# A nanobody against a zinc finger SWIM domain protein

The target is a zinc finger SWIM domain protein from Candidatus Parvarchaeota.

Target sequence: MEIKILEDKDLKKDEKLYIKGIRLTNSVKIDYKTQKHVSFLVQGDNELHNVMYFDEKPQDKKWQCDCKWYTLQDKLCSHIIAVNLAVKNGKLKID

Starting nanobody, numbered sequentially along the chain: QVQLQESGGGLEQPGGSLRLSCATSGVSFRTANIGWYRQAPGKQRELVATFVGGGTIYYADFVEGRFTISRDNAKNTVYLQMNGLRPEDTAVYYCHAIEFIRRLGRDVDYWGQGTQVTVSS

In silico complex, binder last:
């Protein structure tokens, strides 16, 4: 599957969150991959967070995170931003 | 053991140019986020431009296309070309690196000593 990265306009909508995502980018690693999903781990302040990519979901639901910011507010979080930056940099082997 | 050493600051006229350099050692140059922050008197330190993981470049909105970050991997050196300088660019400019240390499970920040940029009003 080919991962569809969020557009820069969406990633940069909140500059403070974007800067936080930049800080986390190098902590990102692949957890596991299935035919329809990719699971990523991102190191937060005190714990790892799981970011999921769902290939078959609509664009606005493809990216999800287990953090409180995302789960309580349904808004883009710094962890999803970090994963998108890591994929964009080409440092993750998703195949 | 990590060392970040800035140079190239100075006094300029509005509209002028400066090139800042940051020589690095002891950091994973190709993988760390390495870039530039600045701090004006009475203000908080703010991100100017940075490499993200050795690939993507971020510029703060206030840069407005006037600054260009670049690097020389052979010299482990990061540059900031500053054109169209304005009085509000007056600040101490810091080289900054951040790496994720997997043994520690956390990011580690490194800062240079700073170089003064002054743009006369």

Binding has not been measured, and every structure and outcome here is a computed prediction.

## The CDR2 and CDR3 contacts

What happens if the starting design receives F100S, in CDR3? Predicted affinity is far lower. The binder's F100 rests against the target's N26, S27 and Q43, whereas the serine candidate cannot be placed with confidence. Serine is probably too small to cover that polar surface as a broad ring does. The starting design remains the parent.

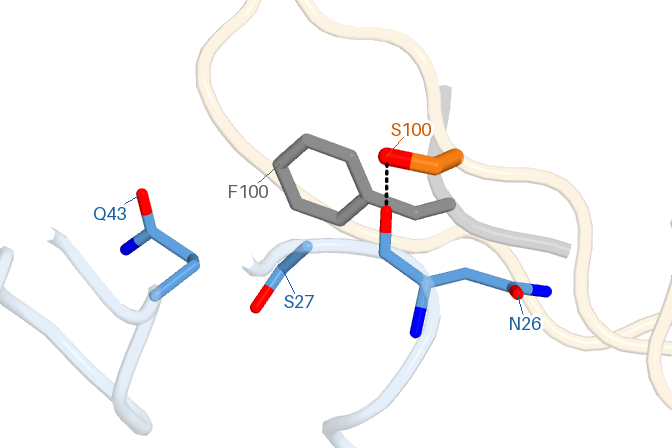
F100S beside target N26, S27 and Q43, with the old side chain in gray, the new one in orange and target residues in blue. These views use one predicted model apiece and draw its polar contacts as dashes; the text counts only contacts that most of the models share.

How does the parent respond to G53S in CDR2 together with D109A in CDR3? With much lower predicted affinity. G53 only grazes target N26, N89 and K91, but D109 forms a salt bridge with target R23, which alanine cannot do. No reliable pose emerges. The missing charge is a plausible cause, though the serine may share the blame.

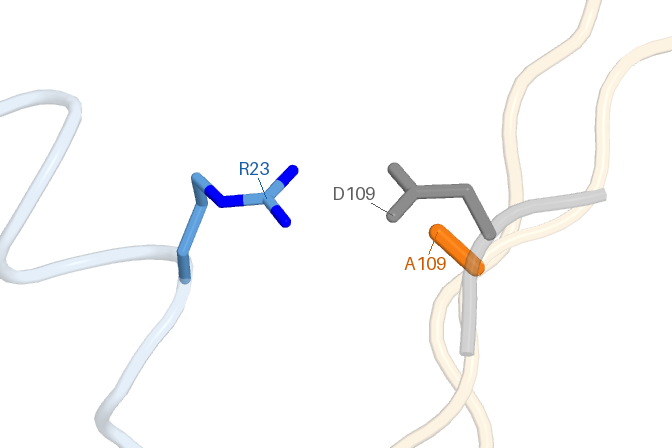
D109A near target R23, overlaid on the parent's pose.

What about G55H and Y58L, both in CDR2? Predicted affinity falls sharply. G55 lies lightly against target N89, while Y58 spreads across target K12, E15, Y18, I19 and I22 and hydrogen bonds to E15. The candidate's placement is uncertain. Leucine may cover too little of this helix, or histidine may crowd a spot that suits glycine.

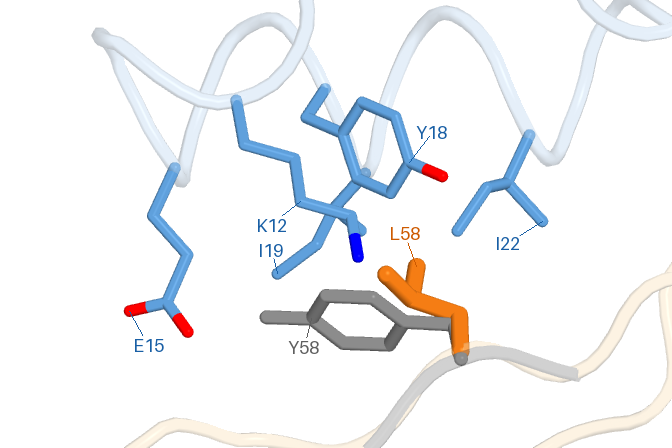
Y58L on the parent's pose, with target K12, E15, Y18, I19 and I22.

Does a single CDR2 substitution, V52S, make a difference? Yes, predicted affinity is far lower. V52 packs against target I22 and T25, and its backbone hydrogen bonds to target N89. The model finds no convincing complex with serine. Since serine keeps the same backbone groups, the likelier loss is valine's nonpolar bulk.

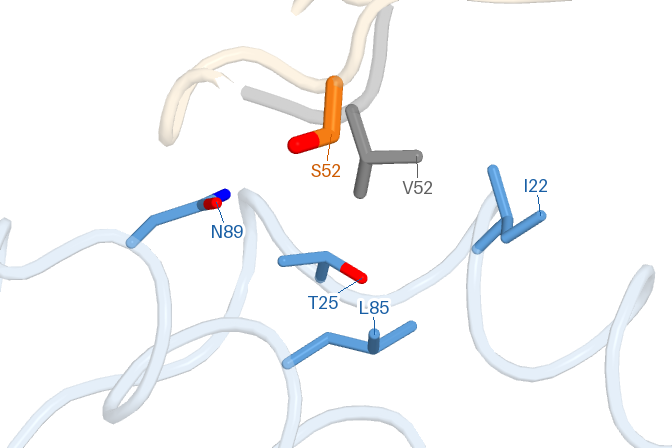
V52S superimposed on the parent's pose among target I22, T25, L85 and N89.

Where do I98L and E99Q, neighbors in CDR3, take the design? To a much lower predicted affinity. I98 leans on target R23, E99 has no lasting contact with the target, and the candidate has no dependable pose. The contacts do not explain so large an effect from such mild substitutions, although moving a branch or removing a charge could reshape the loop.

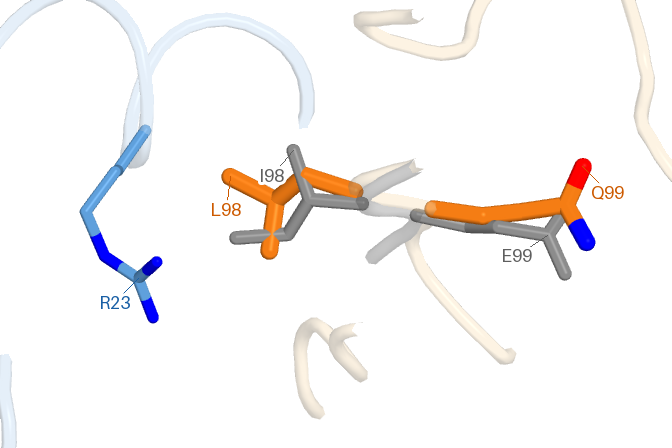
I98L and E99Q with target R23, overlaid on the parent's pose.

What comes of pairing T50K with G53A in CDR2? Predicted affinity drops steeply. T50 sits against target I22, and G53 skims target N26, N89 and K91, but neither replacement can be confidently located at the interface. A long, charged lysine seems a poor partner for isoleucine, though its effect cannot be separated from the alanine's.

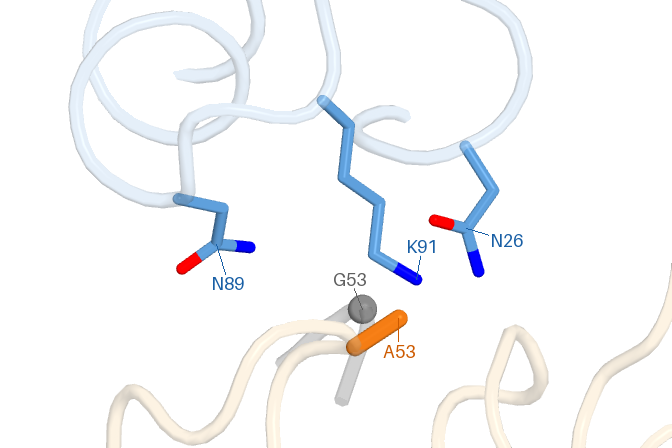
G53A on the parent's pose, near target N26, N89 and K91.

## The helix face opposite position 58

How does Y58V fare on its own? Its predicted affinity is far below the parent's. Tyrosine reaches along the target from K12 to I22, and with valine there is no trustworthy pose. Valine is hydrophobic but short, so being nonpolar appears insufficient here. The starting design is still the parent.

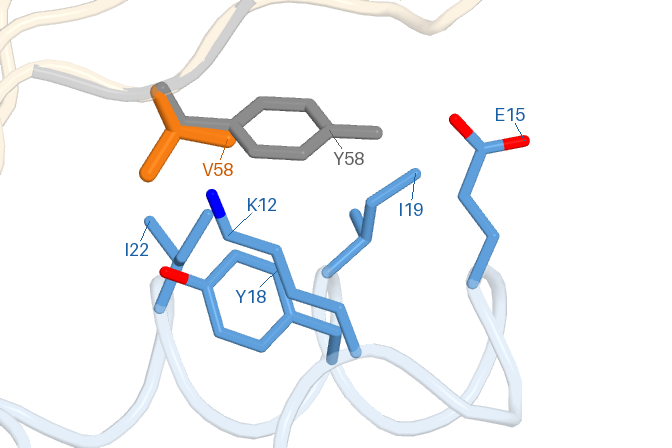
Y58V overlaid on the parent's pose, facing target K12, E15, Y18, I19 and I22.

And Y58F, combined with D107E in CDR3? Predicted affinity is higher. F58 gives up the hydrogen bond to target E15 and the contact with K12, but still lies across E15, Y18, I19 and I22. Set beside leucine and valine, this suggests that the ring matters more than the hydroxyl. Meanwhile, D107 only brushed target R23 and L24, and the longer E107 packs against R23. Either substitution could supply the gain, and both pass into the new parent.

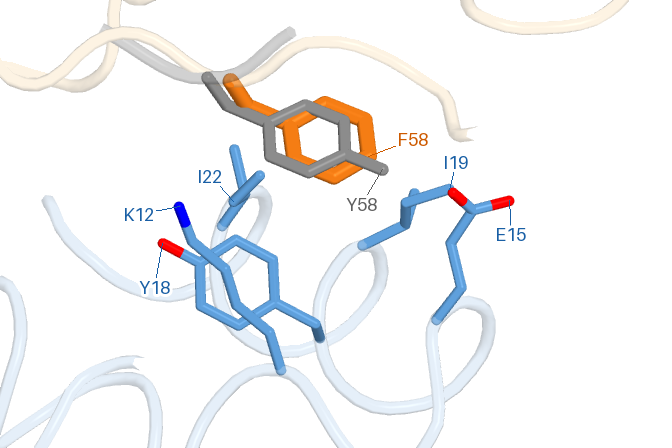
Y58F against target K12, E15, Y18, I19 and I22.

## The surface around target N89

What follows when two glycines are replaced, by G53M in CDR2 and G105L in CDR3? Predicted affinity rises. Where glycine made only glancing contact, M53 settles against target T25, A86 and K91, plausibly filling unused space with its flexible, nonpolar chain. L105, like the glycine before it, just grazes target Q43.

Nearby binder residues adjust. N33 gains a hydrogen bond to target T25, V52 loses its packing on T25 and its backbone bond to target N89, and T56 engages N89 more closely. The contacts point toward methionine, but it is not tested alone. This candidate becomes the parent.

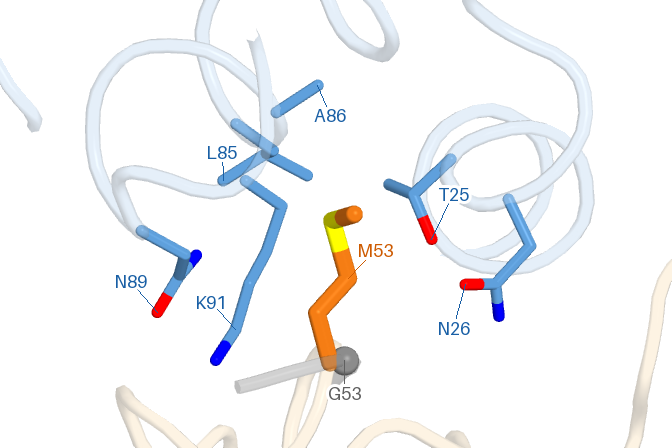
G53M among target T25, N26, L85, A86, N89 and K91.

Do G55S and T56D, side by side in CDR2, change the picture? Predicted affinity is about the same. T56 packs against target K88 and N89 and hydrogen bonds to N89, and D56 trades these contacts for a salt bridge with K88. S55 forms a hydrogen bond to N89, which glycine merely brushed. Gains and losses seem to cancel, and the parent stays.

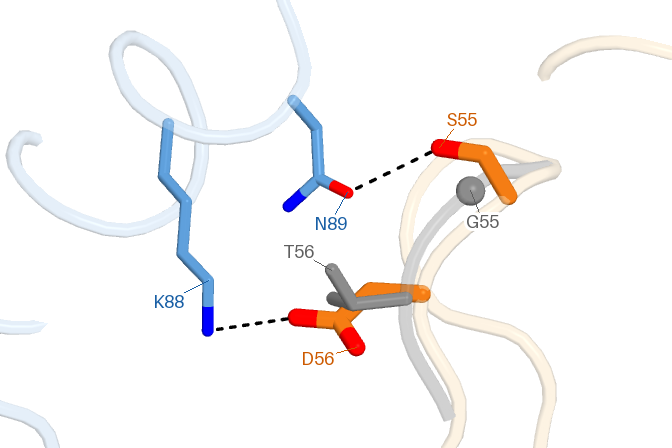
G55S and T56D beside target K88 and N89.

## Target I22 to S27 and the neighboring surfaces

What is the effect of N33I in CDR1 with I98Y in CDR3? A large fall in predicted affinity. N33 hydrogen bonds to target T25 and to the backbone of target I22, while I98 rests on target R23. The candidate yields no credible pose. Isoleucine's side chain cannot make those bonds, and tyrosine may be too bulky at 98, so either could be responsible.

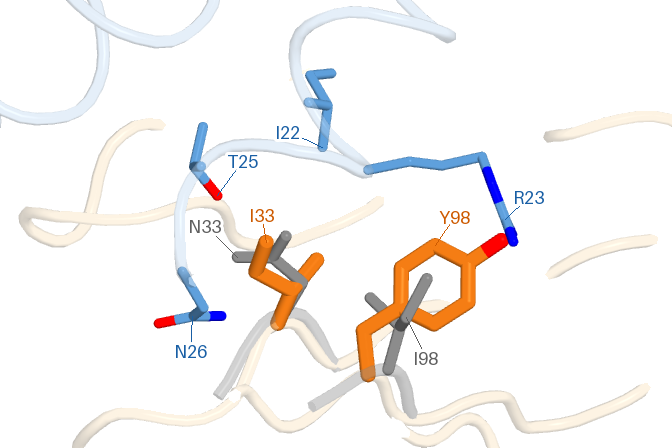
N33I and I98Y on the parent's pose, with target I22, R23, T25 and N26.

What if position 33 takes a polar side chain, with N33E alone? Predicted affinity is far lower, and the binder's placement becomes uncertain. Asparagine's amide can donate a hydrogen bond to the backbone carbonyl of target I22. Glutamate ordinarily only accepts such bonds, and its extra length and charge may add to the mismatch.

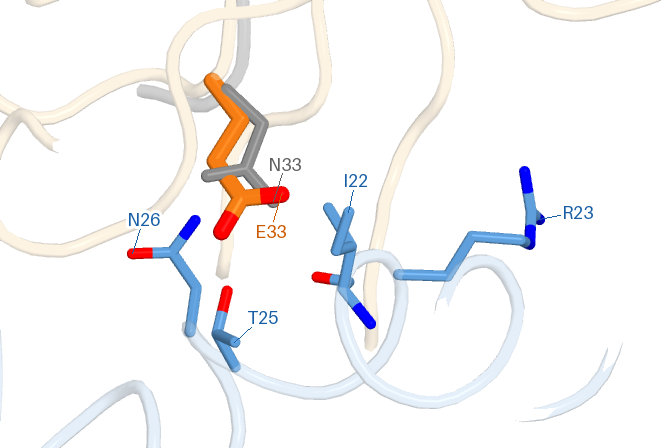
N33E overlaid on the parent's pose near target I22, R23, T25 and N26.

How does F100W compare with the parent? It is lower in predicted affinity, though the drop is less severe than with serine. Tryptophan packs against the same target residues as phenylalanine, N26, S27 and Q43, so the contacts do not account for the difference. Its larger ring system may simply fit less well.

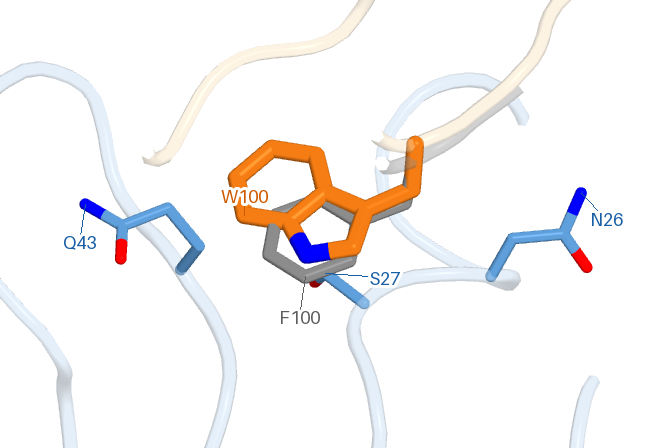
F100W against target N26, S27 and Q43.

What do M53L and T56A do to the design? They leave predicted affinity much lower, with no secure pose. In the parent, M53 lies against target T25, A86 and K91, and T56 holds target K88 and N89. Branched leucine may not follow methionine's path, and alanine lacks threonine's hydroxyl. The pair does not reveal which matters more.

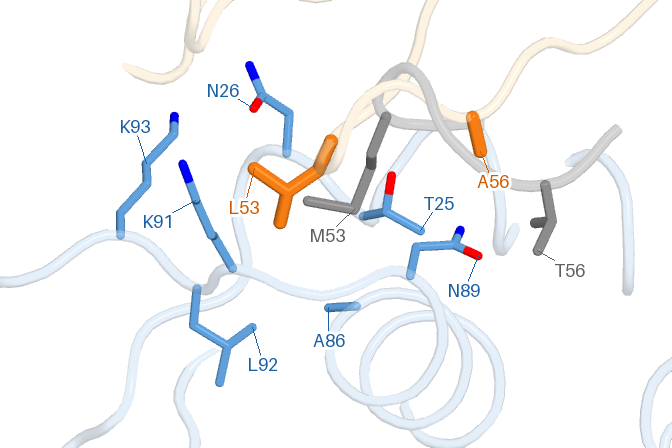
M53L and T56A with target T25, N26, A86, N89 and K91.

Does N33D, which keeps asparagine's size, behave differently from N33E? No, predicted affinity is again far below the parent's. No confident arrangement replaces the bonds from N33 to target I22 and T25. Length therefore cannot be the whole explanation, and the position probably needs a neutral amide that can donate a hydrogen bond.

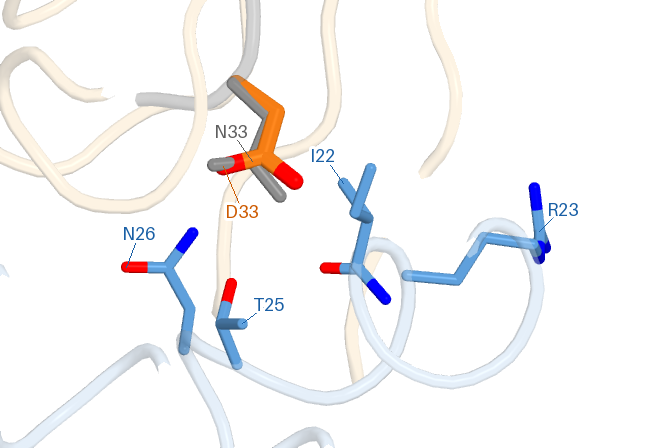
N33D on the parent's pose, beside target I22, R23, T25 and N26.

What does F100I bring? Far lower predicted affinity. The parent's ring lies on target N26, S27 and Q43, while the isoleucine candidate cannot be reliably positioned. Taken with serine and tryptophan, this suggests that a flat aromatic face counts for more than hydrophobicity alone.

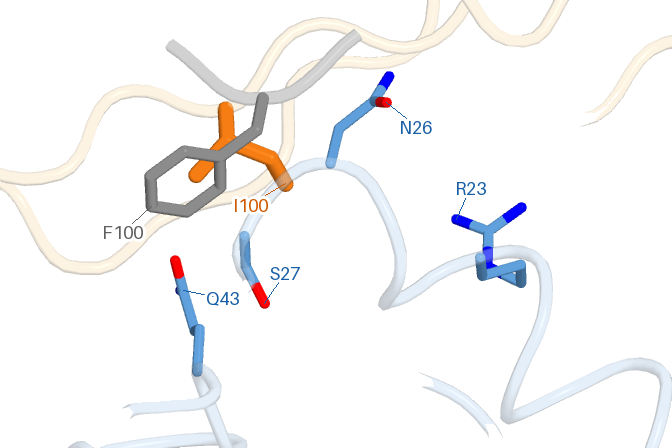
F100I near target R23, N26, S27 and Q43.

How do M53Q and L105Y perform together? Predicted affinity is lower by a wide margin, and the pose is unresolved. Glutamine is close to methionine in length, but would put a polar tip against target T25, A86 and K91. L105 has only slight contact with target Q43, yet tyrosine there could disturb CDR3. Neither substitution can be singled out.

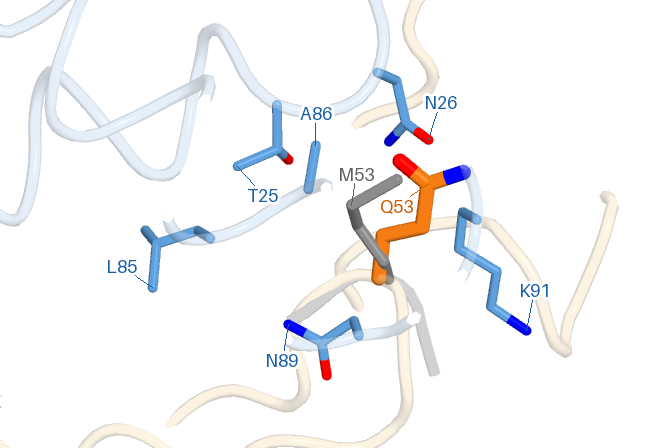
M53Q overlaid on the parent's pose among target T25, N26, L85, A86, N89 and K91.

And what of F100Y? Predicted affinity is higher. Tyrosine keeps phenylalanine's packing against target N26, S27 and Q43 and adds a hydrogen bond to Q43. Because this is the only substitution, the added hydroxyl is the likely source of the gain, and it is carried forward.

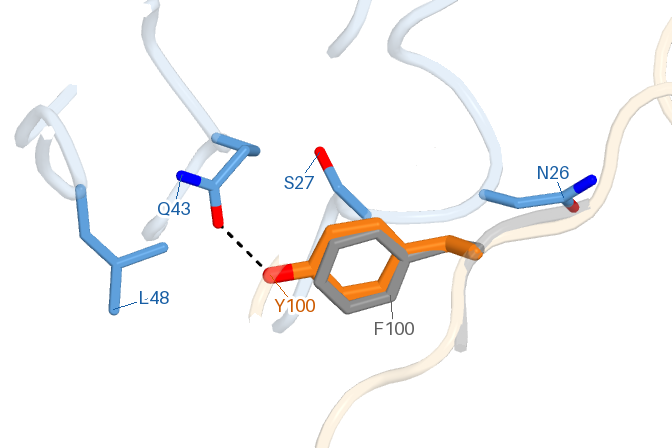
F100Y with target N26, S27, Q43 and L48.

## What the target wants from a binder

This candidate is the best overall, carrying G53M, Y58F, F100Y, G105L and D107E. Its interface is modelled with confidence, and its predicted affinity is far higher than that of the starting design.

Final sequence: QVQLQESGGGLEQPGGSLRLSCATSGVSFRTANIGWYRQAPGKQRELVATFVMGGTIFYADFVEGRFTISRDNAKNTVYLQMNGLRPEDTAVYYCHAIEYIRRLLREVDYWGQGTQVTVSS

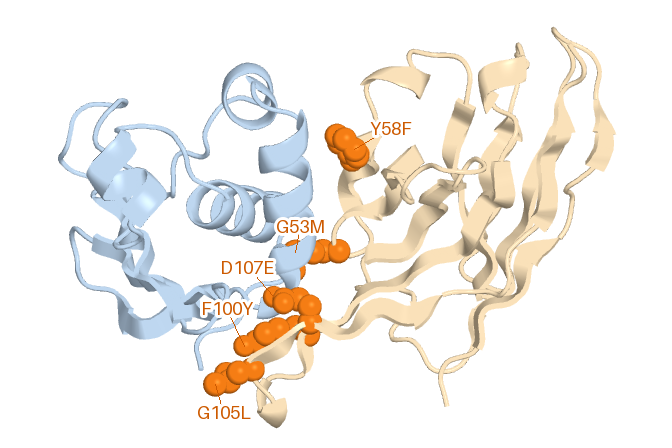
The whole final complex, with the target in pale blue, the binder in pale orange and side chains that differ from the start as orange spheres.

The predictions favor aromatic rings at two binder positions. At 58, phenylalanine or tyrosine covers the target helix from E15 to I22. At 100, tyrosine is preferred, lying on target N26 and S27 and bonding to Q43. They also favor asparagine at 33, which bonds to target T25 and the backbone of I22, and nonpolar valine at 52, which in the final model packs against target I22 and L85.

Other preferences are less certain because they come from paired substitutions. These are flexible methionine at 53 against target T25, A86, N89 and K91, compact threonine at 50 against I22, isoleucine at 98 against R23, and aspartate at 109 for the salt bridge to R23. Threonine at 56 bonds to target N89, although aspartate does about as well when paired with serine at 55. The separate value of L105, whose backbone finally bonds to target Q43, is unknown, as is that of E107, which keeps no steady contact in the final model.

The predictions argue against small or aliphatic side chains at 58 and 100, tryptophan at 100, serine at 52 and acids at 33. They favor keeping the rings and the close nonpolar packing, and adding a polar group where it can reach a partner without giving up that fit.